# Mutating a nanobody against UPF0122 protein DWB64_02470

The target was UPF0122 protein DWB64_02470, from Eubacteriales.

Target sequence: MIEKKLELTLLFDFYGELLTEKQEEVMSLYLIDDYGFVEIGENLSISRQAVYDKIKKSTKMLYDYEDRLGLVKRYNERQLKLMNVVSKLESLRAYQETDGLNDIIEEVQAILSL

Starting nanobody, numbered sequentially along the chain: QVQLVETGGGLVQAGGSLRLSCAASGNIDNVIGIGWYRQAPGKQRELVAAIILERDINYADSVQGRFTISRDNAKNAVYLQMNSLTPEDTAVYFCNADDNDDDDDDDDDDYWGQGTQVTVSS

Predicted starting complex, target first:
């Protein structure tokens, strides 16, 4: 339940600029600011039905972009692989400490934070 | 590939209640929005109540507080409980769900039921 809205927020982060300006505005209020449909409609001077329709269409577009481009999937896969690399480096440091391991671990962790 | 079938319409006196059911013949877990529209004679079809992303609910102003939409995943069904009915609620009520597997963005490819008549007498 909550995971679908969080998943959609990640899609919006990657693909939101591909939406029209009005769609992006509605989705930002809905996903980022966590506004209800009444509040969105009041903010943008549109009906609740129009808010509902825009959220539906924009959501379809975001999933379609991911189905075609896979940017979120690739990001998640890359994050998992880098976390696994950090885990292996930490194990190596615990077994044989060398001067450069801390610097390497910090650099990979900085990449994970991008 | 989703069929929607409405039941529960009929004639009721003002102040009464009805419960509409929408049974789906396919998996509706992945639909973005599912809910109810209505159309009175000579008027445009209007949104009554909908669930989006399986959680967030939107009601028309005219039914807020009187109508309740709910979903039963085990029965693959959506319900509209209508309380405190007035003659202004008289309409054909339609179940609607979006087609989540369609990649054509230009089209209204939603699934619609055939509609069920609700008549509220004074």
């Amino acid at each position: 339940m909550i995971e679908k809205k969080l998943e959609l927020t990640l899609l919006f982060d990657f693909y939101g600029e591909l939406l029209t300006e009005k769609q992006e505005e509605v989705m930002s209020l809905y996903l980022i600011d966590d506004y209800g449909f009444v509040e969105i409609g009041e903010n943008l001077s549109i009906s609740r039905q129009a808010v509902y329709d825009k959220i539906k269409k924009s959501t379809k577009m975001l999933y379609d972009y991911e189905d075609r481009l896979g940017l979120v999937k690739r990001y998640n896969e890359r994050q998992l692989k880098l976390m696994n690399v950090v885990s292996k480096l930490e194990s190596l440091r615990a077994y044989q400490e060398t001067d450069g391991l801390n610097d390497i671990i910090e650099e990979v962790q900085a990449i994970l934070s991008l | 590939q989703v069929q929607l079938v409405e039941t529960g319409g009929g004639l009721v006196q003002a102040g009464g209640s009805l419960r509409l059911s929408c049974a789906a013949s396919g998996n509706i877990d992945n639909v973005i929005g599912i809910g109810w529209y209505r159309q009175a004679p000579g008027k445009q079809r209007e949104l009554v109540a909908a669930i989006i992303l399986e959680r967030d609910i939107n009601y028309a102003d005219s039914v807020q507080g009187r109508f309740t939409i709910s979903r039963d995943n085990a029965k693959n069904a959506v319900y509209l409980q209508m309380n405190s009915l007035t003659p202004e609620d008289t309409a054909v009520y339609f179940c609607n769900a979006d087609d989540n597997d369609d990649d054509d963005d230009d089209d209204d490819d939603d699934y619609w039921g055939q509609g069920t008549q609700v008549t509220v007498s004074s």

All structures and effects described here were predicted by computation, and none was measured in an experiment.

## D98S

The mutation D98S left predicted affinity about the same, so the starting design remained the template, the best design so far. In CDR3, Asp98 had only grazed target Lys56, whereas serine lay against it and formed a hydrogen bond. Other contacts appeared in CDR2, but binder Asp99 lost its backbone hydrogen bond to target Lys60, and the changes may have cancelled out.

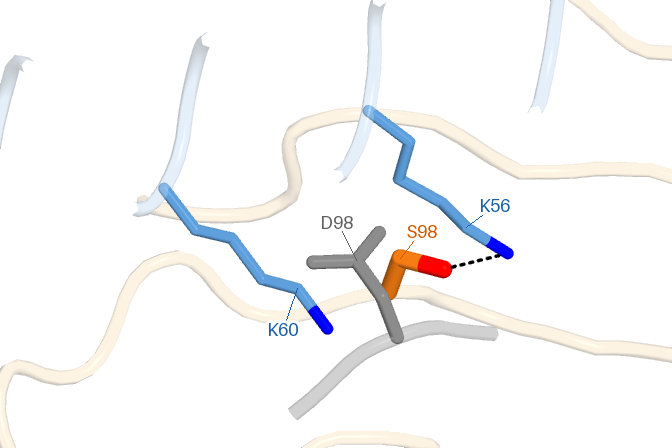
D98S beside target Lys56 and Lys60, with the old side chain in gray, the new one in orange and target residues in blue. Each close-up shows one of several predicted models, with close polar atoms joined by dashes; only those that persist from model to model count as bonds in the text.

## D99T

With D99T, computed binding hardly moved, and the mutation was not kept. Asp99 in CDR3 had made a backbone hydrogen bond to target Lys60, which threonine scarcely reached. The salt bridge between binder Asp110 and target Lys56 also disappeared, suggesting that neither link was essential.

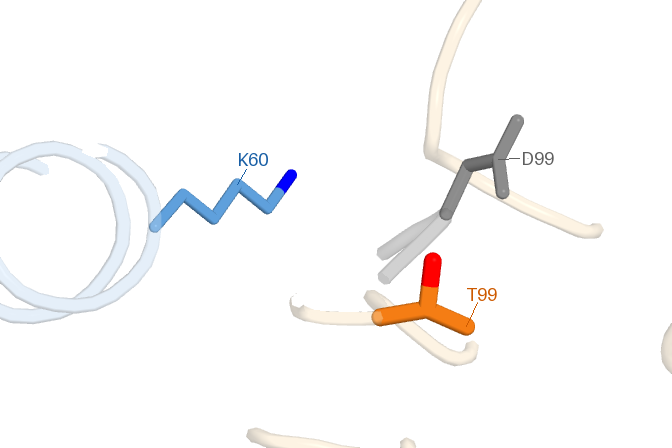
D99T with target Lys60.

## D105L

D105L was expected to make little difference to affinity. Asp105 in CDR3 had no lasting partner, while leucine rested on target Met61 and Asp64. Leucine and methionine are a natural nonpolar pair, but this added contact brought no clear benefit, and the template stayed as it was.

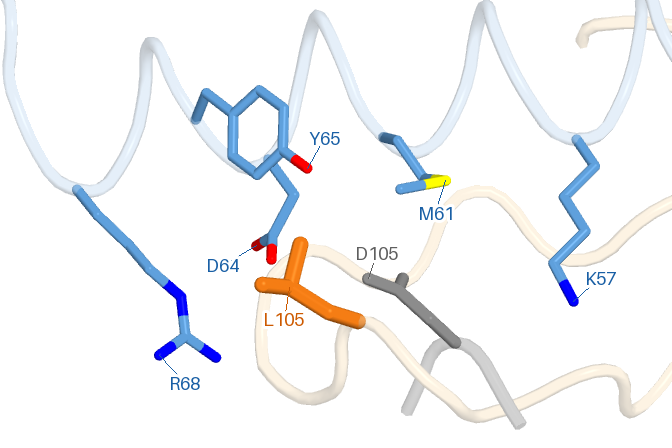
D105L with target Lys57, Met61, Asp64, Tyr65 and Arg68.

## I34T/L53G

Predicted affinity fell for I34T/L53G. Ile34 in CDR1 had only brushed target Tyr52, but Leu53 in CDR2 had sat against target Leu8 and Tyr30. The mutant could not be placed reliably on the target, so its contacts were unknown. Removing the leucine side chain from a hydrophobic patch was a plausible cause, although the threonine may also have contributed.

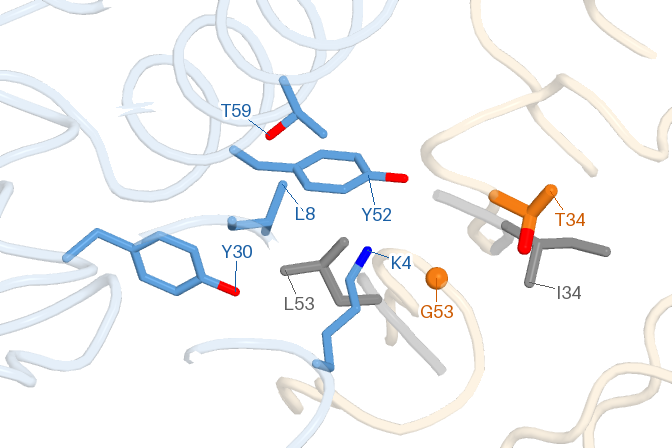
L53G and I34T with target Lys4, Leu8, Tyr30, Tyr52 and Thr59.

## D29Q/E54Y

The D29Q/E54Y mutant was expected to be a weaker binder than the template. Asp29 in CDR1 had been at the edge of contact with target Lys4, and Glu54 in CDR2 had lain along that lysine and formed a salt bridge. No dependable model of the new complex emerged. Both mutations removed negative charge near the lysine, which may explain the loss.

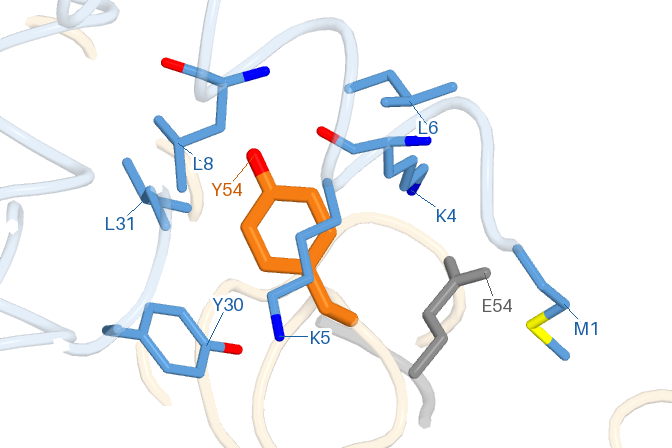
E54Y, laid onto the template's pose, with nearby target residues including Lys4, Lys5, Leu8 and Tyr30.

## G33W/R55Q

Computed binding went down with G33W/R55Q. Gly33 in CDR1 had lightly touched target Tyr52 and Lys56, and Arg55 in CDR2 had just reached target Ile2. How the mutant would sit was uncertain. Glycine fits where other residues cannot, so tryptophan may have crowded the interface, but its effect could not be separated from that of the glutamine.

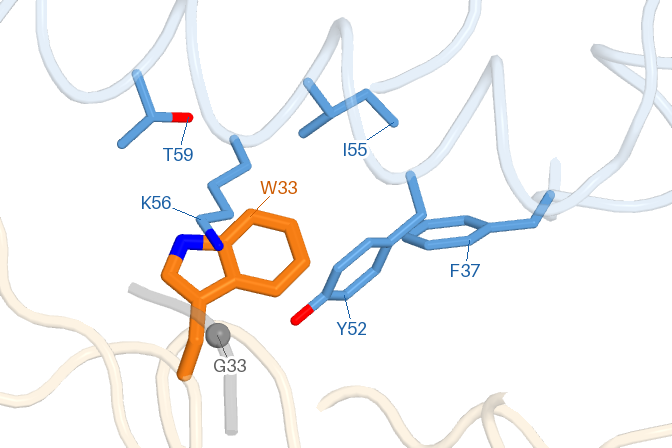
G33W with target Phe37, Tyr52, Ile55, Lys56 and Thr59.

## G33R

G33R was expected to reduce affinity greatly. This mutant also lacked a trustworthy bound structure, but here the loss belonged to one mutation. Arginine put bulk and positive charge where glycine had skirted target Tyr52 and Lys56. Lack of room would fit both replacements at this position, and repulsion from the lysine may have added to the cost of arginine.

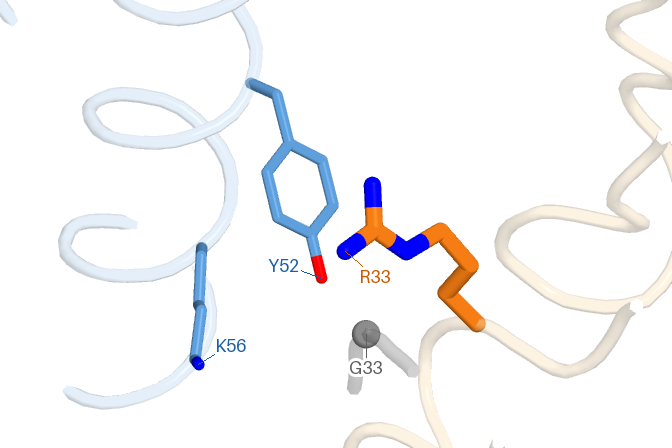
G33R with target Tyr52 and Lys56.

## N100D

Predicted affinity was essentially unchanged by N100D, which was set aside. Asn100 in CDR3 had made marginal contact with target Lys60. Aspartate could in principle pair with a lysine, yet it found no steady partner. A salt bridge appeared between binder Arg55 and target Glu3, without evident benefit.

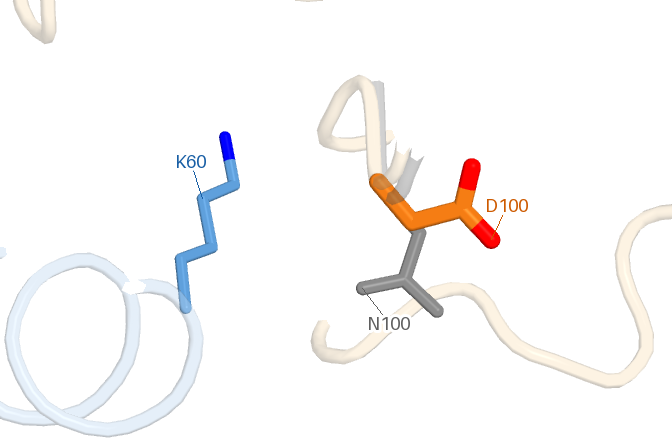
N100D with target Lys60.

## R55M/D103Y

For R55M/D103Y, computed binding stayed about level, and the template was retained. In CDR2, methionine settled against target Met1, replacing the arginine's faint contact with target Ile2. In CDR3, Asp103 had formed a salt bridge with target Arg68, whereas tyrosine only skimmed target Asp64 and Arg68. Either the gain offset the loss or neither mattered much.

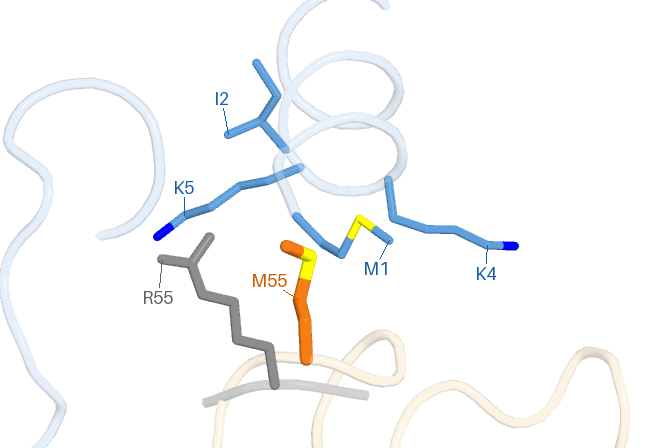
R55M with target Met1, Ile2, Lys4 and Lys5.

## L53P/D110G

Predicted affinity fell sharply with L53P/D110G. The mutations removed the leucine that had covered target Leu8 and Tyr30 and the CDR3 aspartate that had paired with target Lys56. The mutant's position on the target was unresolved. Proline restricts a backbone and glycine loosens it, so altered loop shapes may have compounded the loss of the side chains.

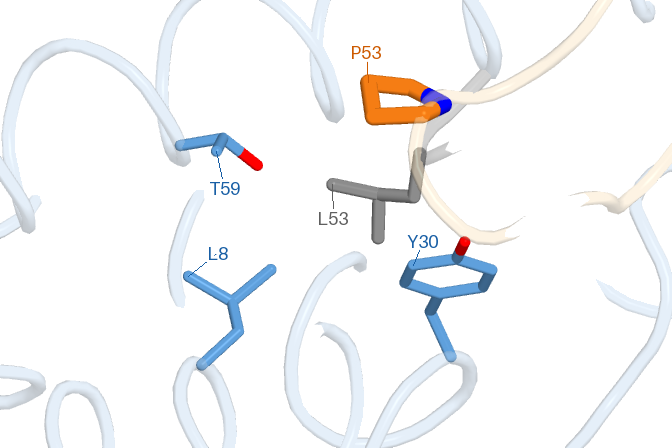
L53P, laid onto the template's pose, with target Leu8, Tyr30 and Thr59.

## I32K/D110Q

I32K/D110Q had lower predicted affinity than the template. Ile32 in CDR1 had nestled against target Lys56, Thr59 and Lys60, while binder Asp110 had supplied a salt bridge to the first of these. No reliable arrangement was found for the mutant. Both mutations made the binder more positive opposite these lysines, so a poorer charge match was a reasonable inference.

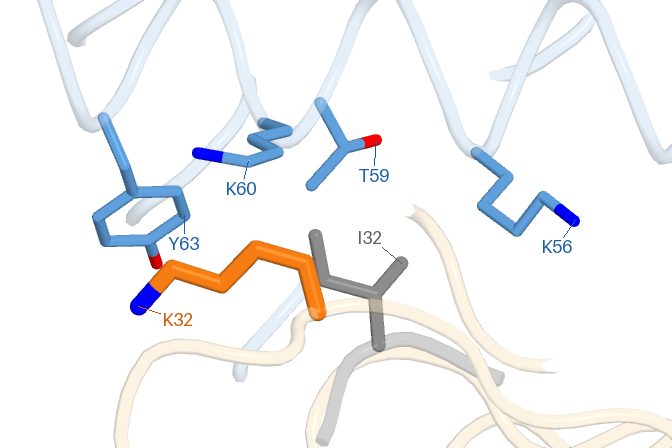
I32K with target Lys56, Thr59, Lys60 and Tyr63.

## R55N/D98P

R55N/D98P was expected to give a much weaker binder. Binder Arg55 and Asp98 had barely reached target Ile2 and Lys56, respectively, and the mutant had no convincing placement, so contacts did not explain the loss. Since methionine at 55 and serine at 98 had been tolerated, distortion of CDR3 by proline was one possibility.

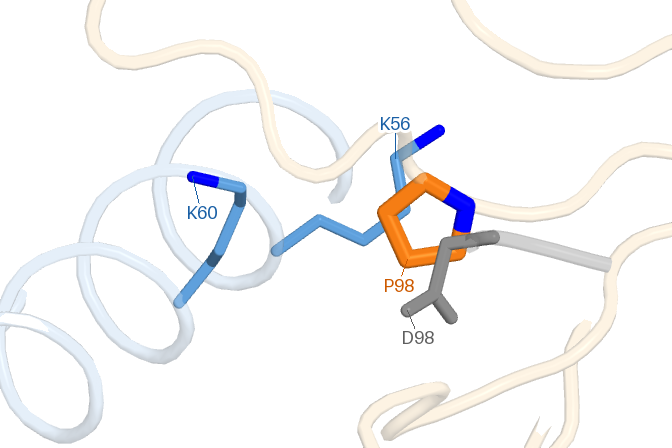
D98P with target Lys56 and Lys60.

## N30Y/I32Y

Computed binding went down steeply for N30Y/I32Y. In CDR1, Asn30 had made glancing contact with target Lys4, and Ile32 had fitted against target Lys56, Thr59 and Lys60. The new contacts could not be established. An aromatic ring may have been too large for the isoleucine's place, though either tyrosine could have been responsible.

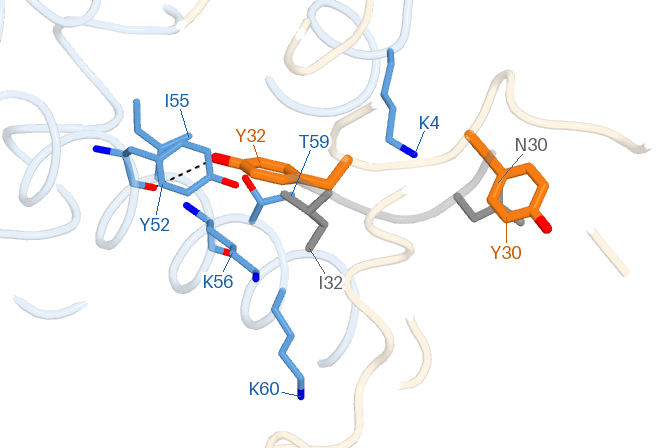
I32Y and N30Y with target Lys4, Tyr52, Ile55, Lys56, Thr59 and Lys60.

## D106E

Predicted affinity rose with D106E, and this mutant became the template. Asp106 in CDR3 had grazed target Lys57, while the longer glutamate made no stable contact with the target. Elsewhere, binder Glu54 lost its salt bridge to target Lys4, and binder Asp99 its backbone hydrogen bond to target Lys60. The contacts did not account for the improvement.

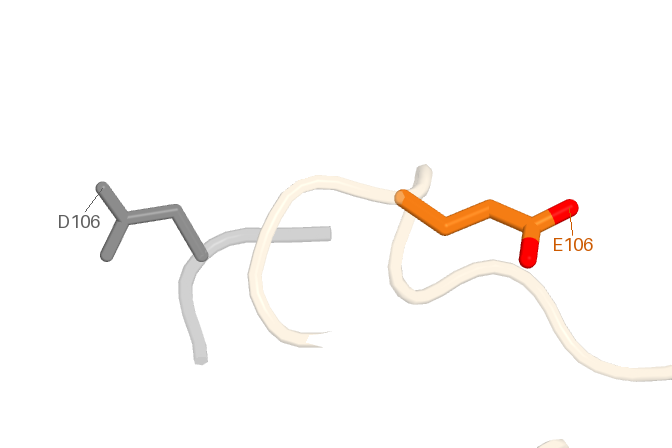
D106E, with the old binder laid onto the new pose and no target residue near enough to draw.

## N58Y

N58Y was expected to enhance affinity over the D106E template and was carried forward. Asn58 in CDR2 had touched target Phe37 and hydrogen-bonded to target Arg48. Tyrosine gave up that bond but spread across target Phe37, Arg48 and Gln49. Its flat ring probably suited the neighboring phenyl ring and the carbon stems of the polar side chains. Binder Asp61 also gained a salt bridge to target Arg48, and binder Ile52 a contact with target Lys56, while binder Tyr37 lost its packing against target Tyr52.

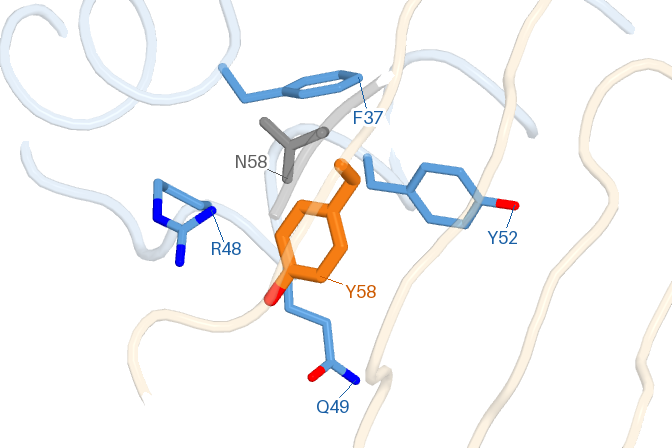
N58Y with target Phe37, Arg48, Gln49 and Tyr52.

## L53Y/D102R

With L53Y/D102R, predicted affinity was far lower than for the N58Y/D106E template. Tyrosine kept the leucine's contact with target Leu8 but left target Tyr30, reaching instead to target Lys4, Thr59 and Tyr63 and hydrogen-bonding to the last. In CDR3, arginine lay against target Asp67, where Asp102 had brought like charges together.

Much of this looked favorable, so the contacts explained the result poorly. Leaving target Tyr30 may have been costly, as may the lost contact between binder Ile52 and target Lys56, but neither mutation was examined alone.

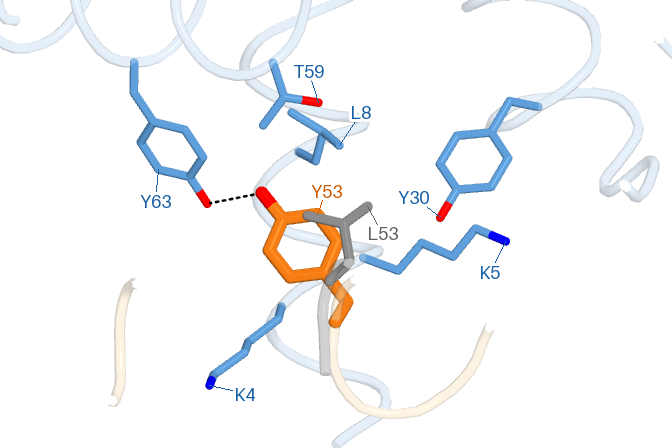
L53Y with target Lys4, Lys5, Leu8, Tyr30, Thr59 and Tyr63.

## Y58W

Computed binding went down with Y58W, so the template kept its tyrosine. Tryptophan preserved the contacts with target Phe37, Arg48 and Gln49, added target Tyr52 and hydrogen-bonded to the backbone of target Arg48. These gains offered no explanation for the decline. Perhaps the larger ring fitted only with some strain.

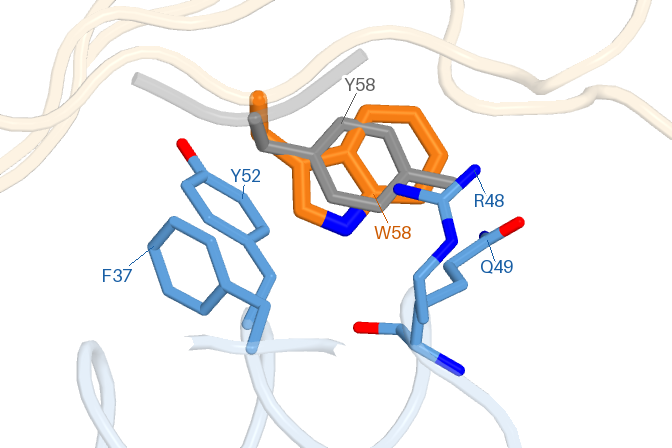
Y58W with target Phe37, Arg48, Gln49 and Tyr52.

## I32K

On its own, I32K was expected to reduce affinity greatly relative to the N58Y/D106E template. Isoleucine had rested on target Lys56, Thr59 and Lys60. Lysine instead lay against target Thr59 and Tyr63, with its charge close to target Lys4, and binder Leu47 lost its backbone hydrogen bond to target Gln49. Repulsion and poorer packing were likely causes. A preference for a compact nonpolar side chain would fit every mutant at position 32.

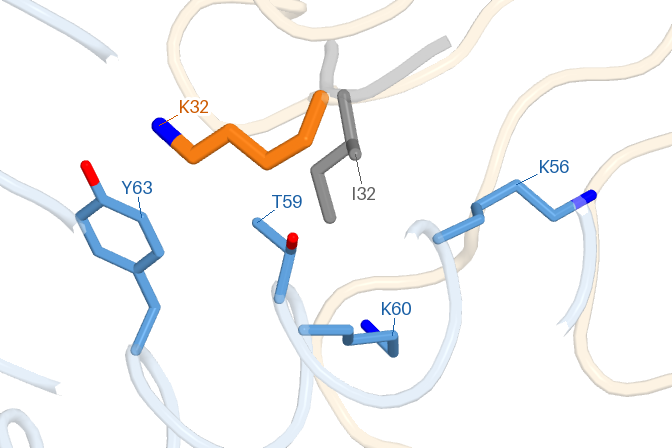
I32K with target Lys56, Thr59, Lys60 and Tyr63.

## I52F/N100R

Predicted affinity was higher with I52F/N100R, and both mutations were kept. In CDR2, Ile52 had contacted target Phe37, Tyr52, Ile55 and Lys56. Phenylalanine let go of the first, held the others and extended to target Tyr30 and Thr59. In CDR3, Asn100 had lacked a steady partner, whereas arginine formed a salt bridge with target Glu7 and leaned on target Tyr63.

The surroundings shifted too: binder Val31 gained a backbone hydrogen bond to target Lys4, while binder Leu47 parted from target Gln49 and binder Ile32 from target Lys56. Broader aromatic packing, the new charge pair or both could have produced the gain.

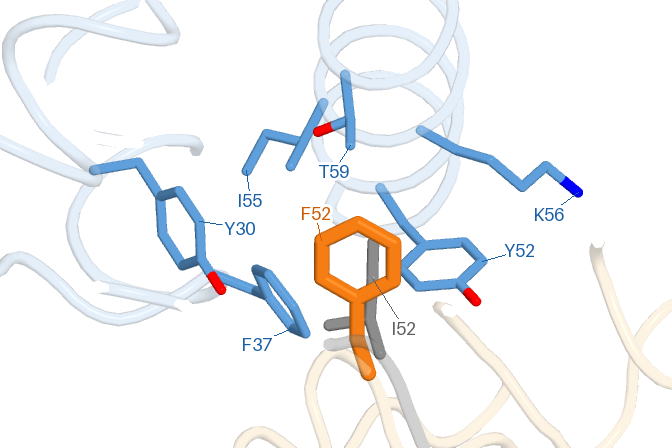
I52F with target Tyr30, Phe37, Tyr52, Ile55, Lys56 and Thr59.

## I52F/N58Y/N100R/D106E

The best design overall combined I52F/N58Y/N100R/D106E. Its predicted affinity was far higher than that of the starting nanobody, and its interface was modelled with confidence.

Final sequence: QVQLVETGGGLVQAGGSLRLSCAASGNIDNVIGIGWYRQAPGKQRELVAAIFLERDIYYADSVQGRFTISRDNAKNAVYLQMNSLTPEDTAVYFCNADDRDDDDDEDDDDYWGQGTQVTVSS

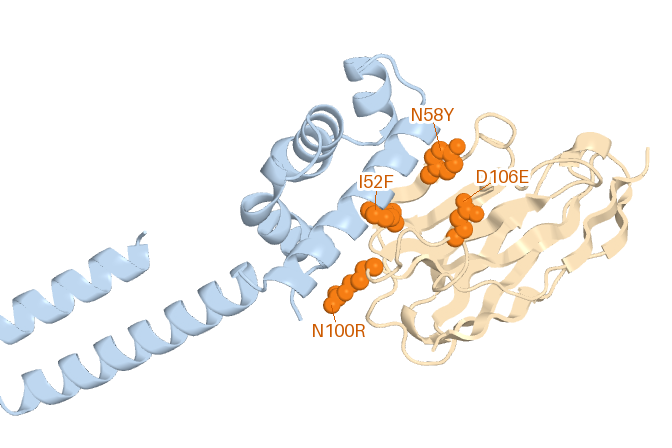
The whole final complex, with the target in pale blue, the binder in pale orange and the side chains that differ from the start as orange spheres.

## What the predictions favored

The predictions favored a nonpolar and aromatic core, built mainly from CDR2 and laid across the target's helices. Binder Phe52 covered target Tyr30, Tyr52, Ile55, Lys56 and Thr59, although its benefit was seen only together with N100R. At binder position 58, facing target Phe37 and Arg48, tyrosine did better than asparagine or tryptophan. Medium-sized aliphatic side chains appeared best at binder positions 32 and 53, with the evidence for Leu53 coming only from double mutants.

Around this core, the best model paired opposite charges. Binder Glu54, Asp56 and Asp61 met target Lys4, Lys5 and Arg48, respectively, and CDR3 aspartates met target Lys56 and Lys60. Binder Arg55 and Arg100 paired with target Glu3 and Glu7. Glutamate was favored at binder position 106 for no visible reason.

The clearest things to avoid were lysine at binder position 32 and a large residue such as arginine in place of Gly33. Prolines at binder positions 53 and 98 were also suspect, though each came with a second mutation. Extra contacts alone were a poor guide, since several mutants gained them with no rise in predicted affinity.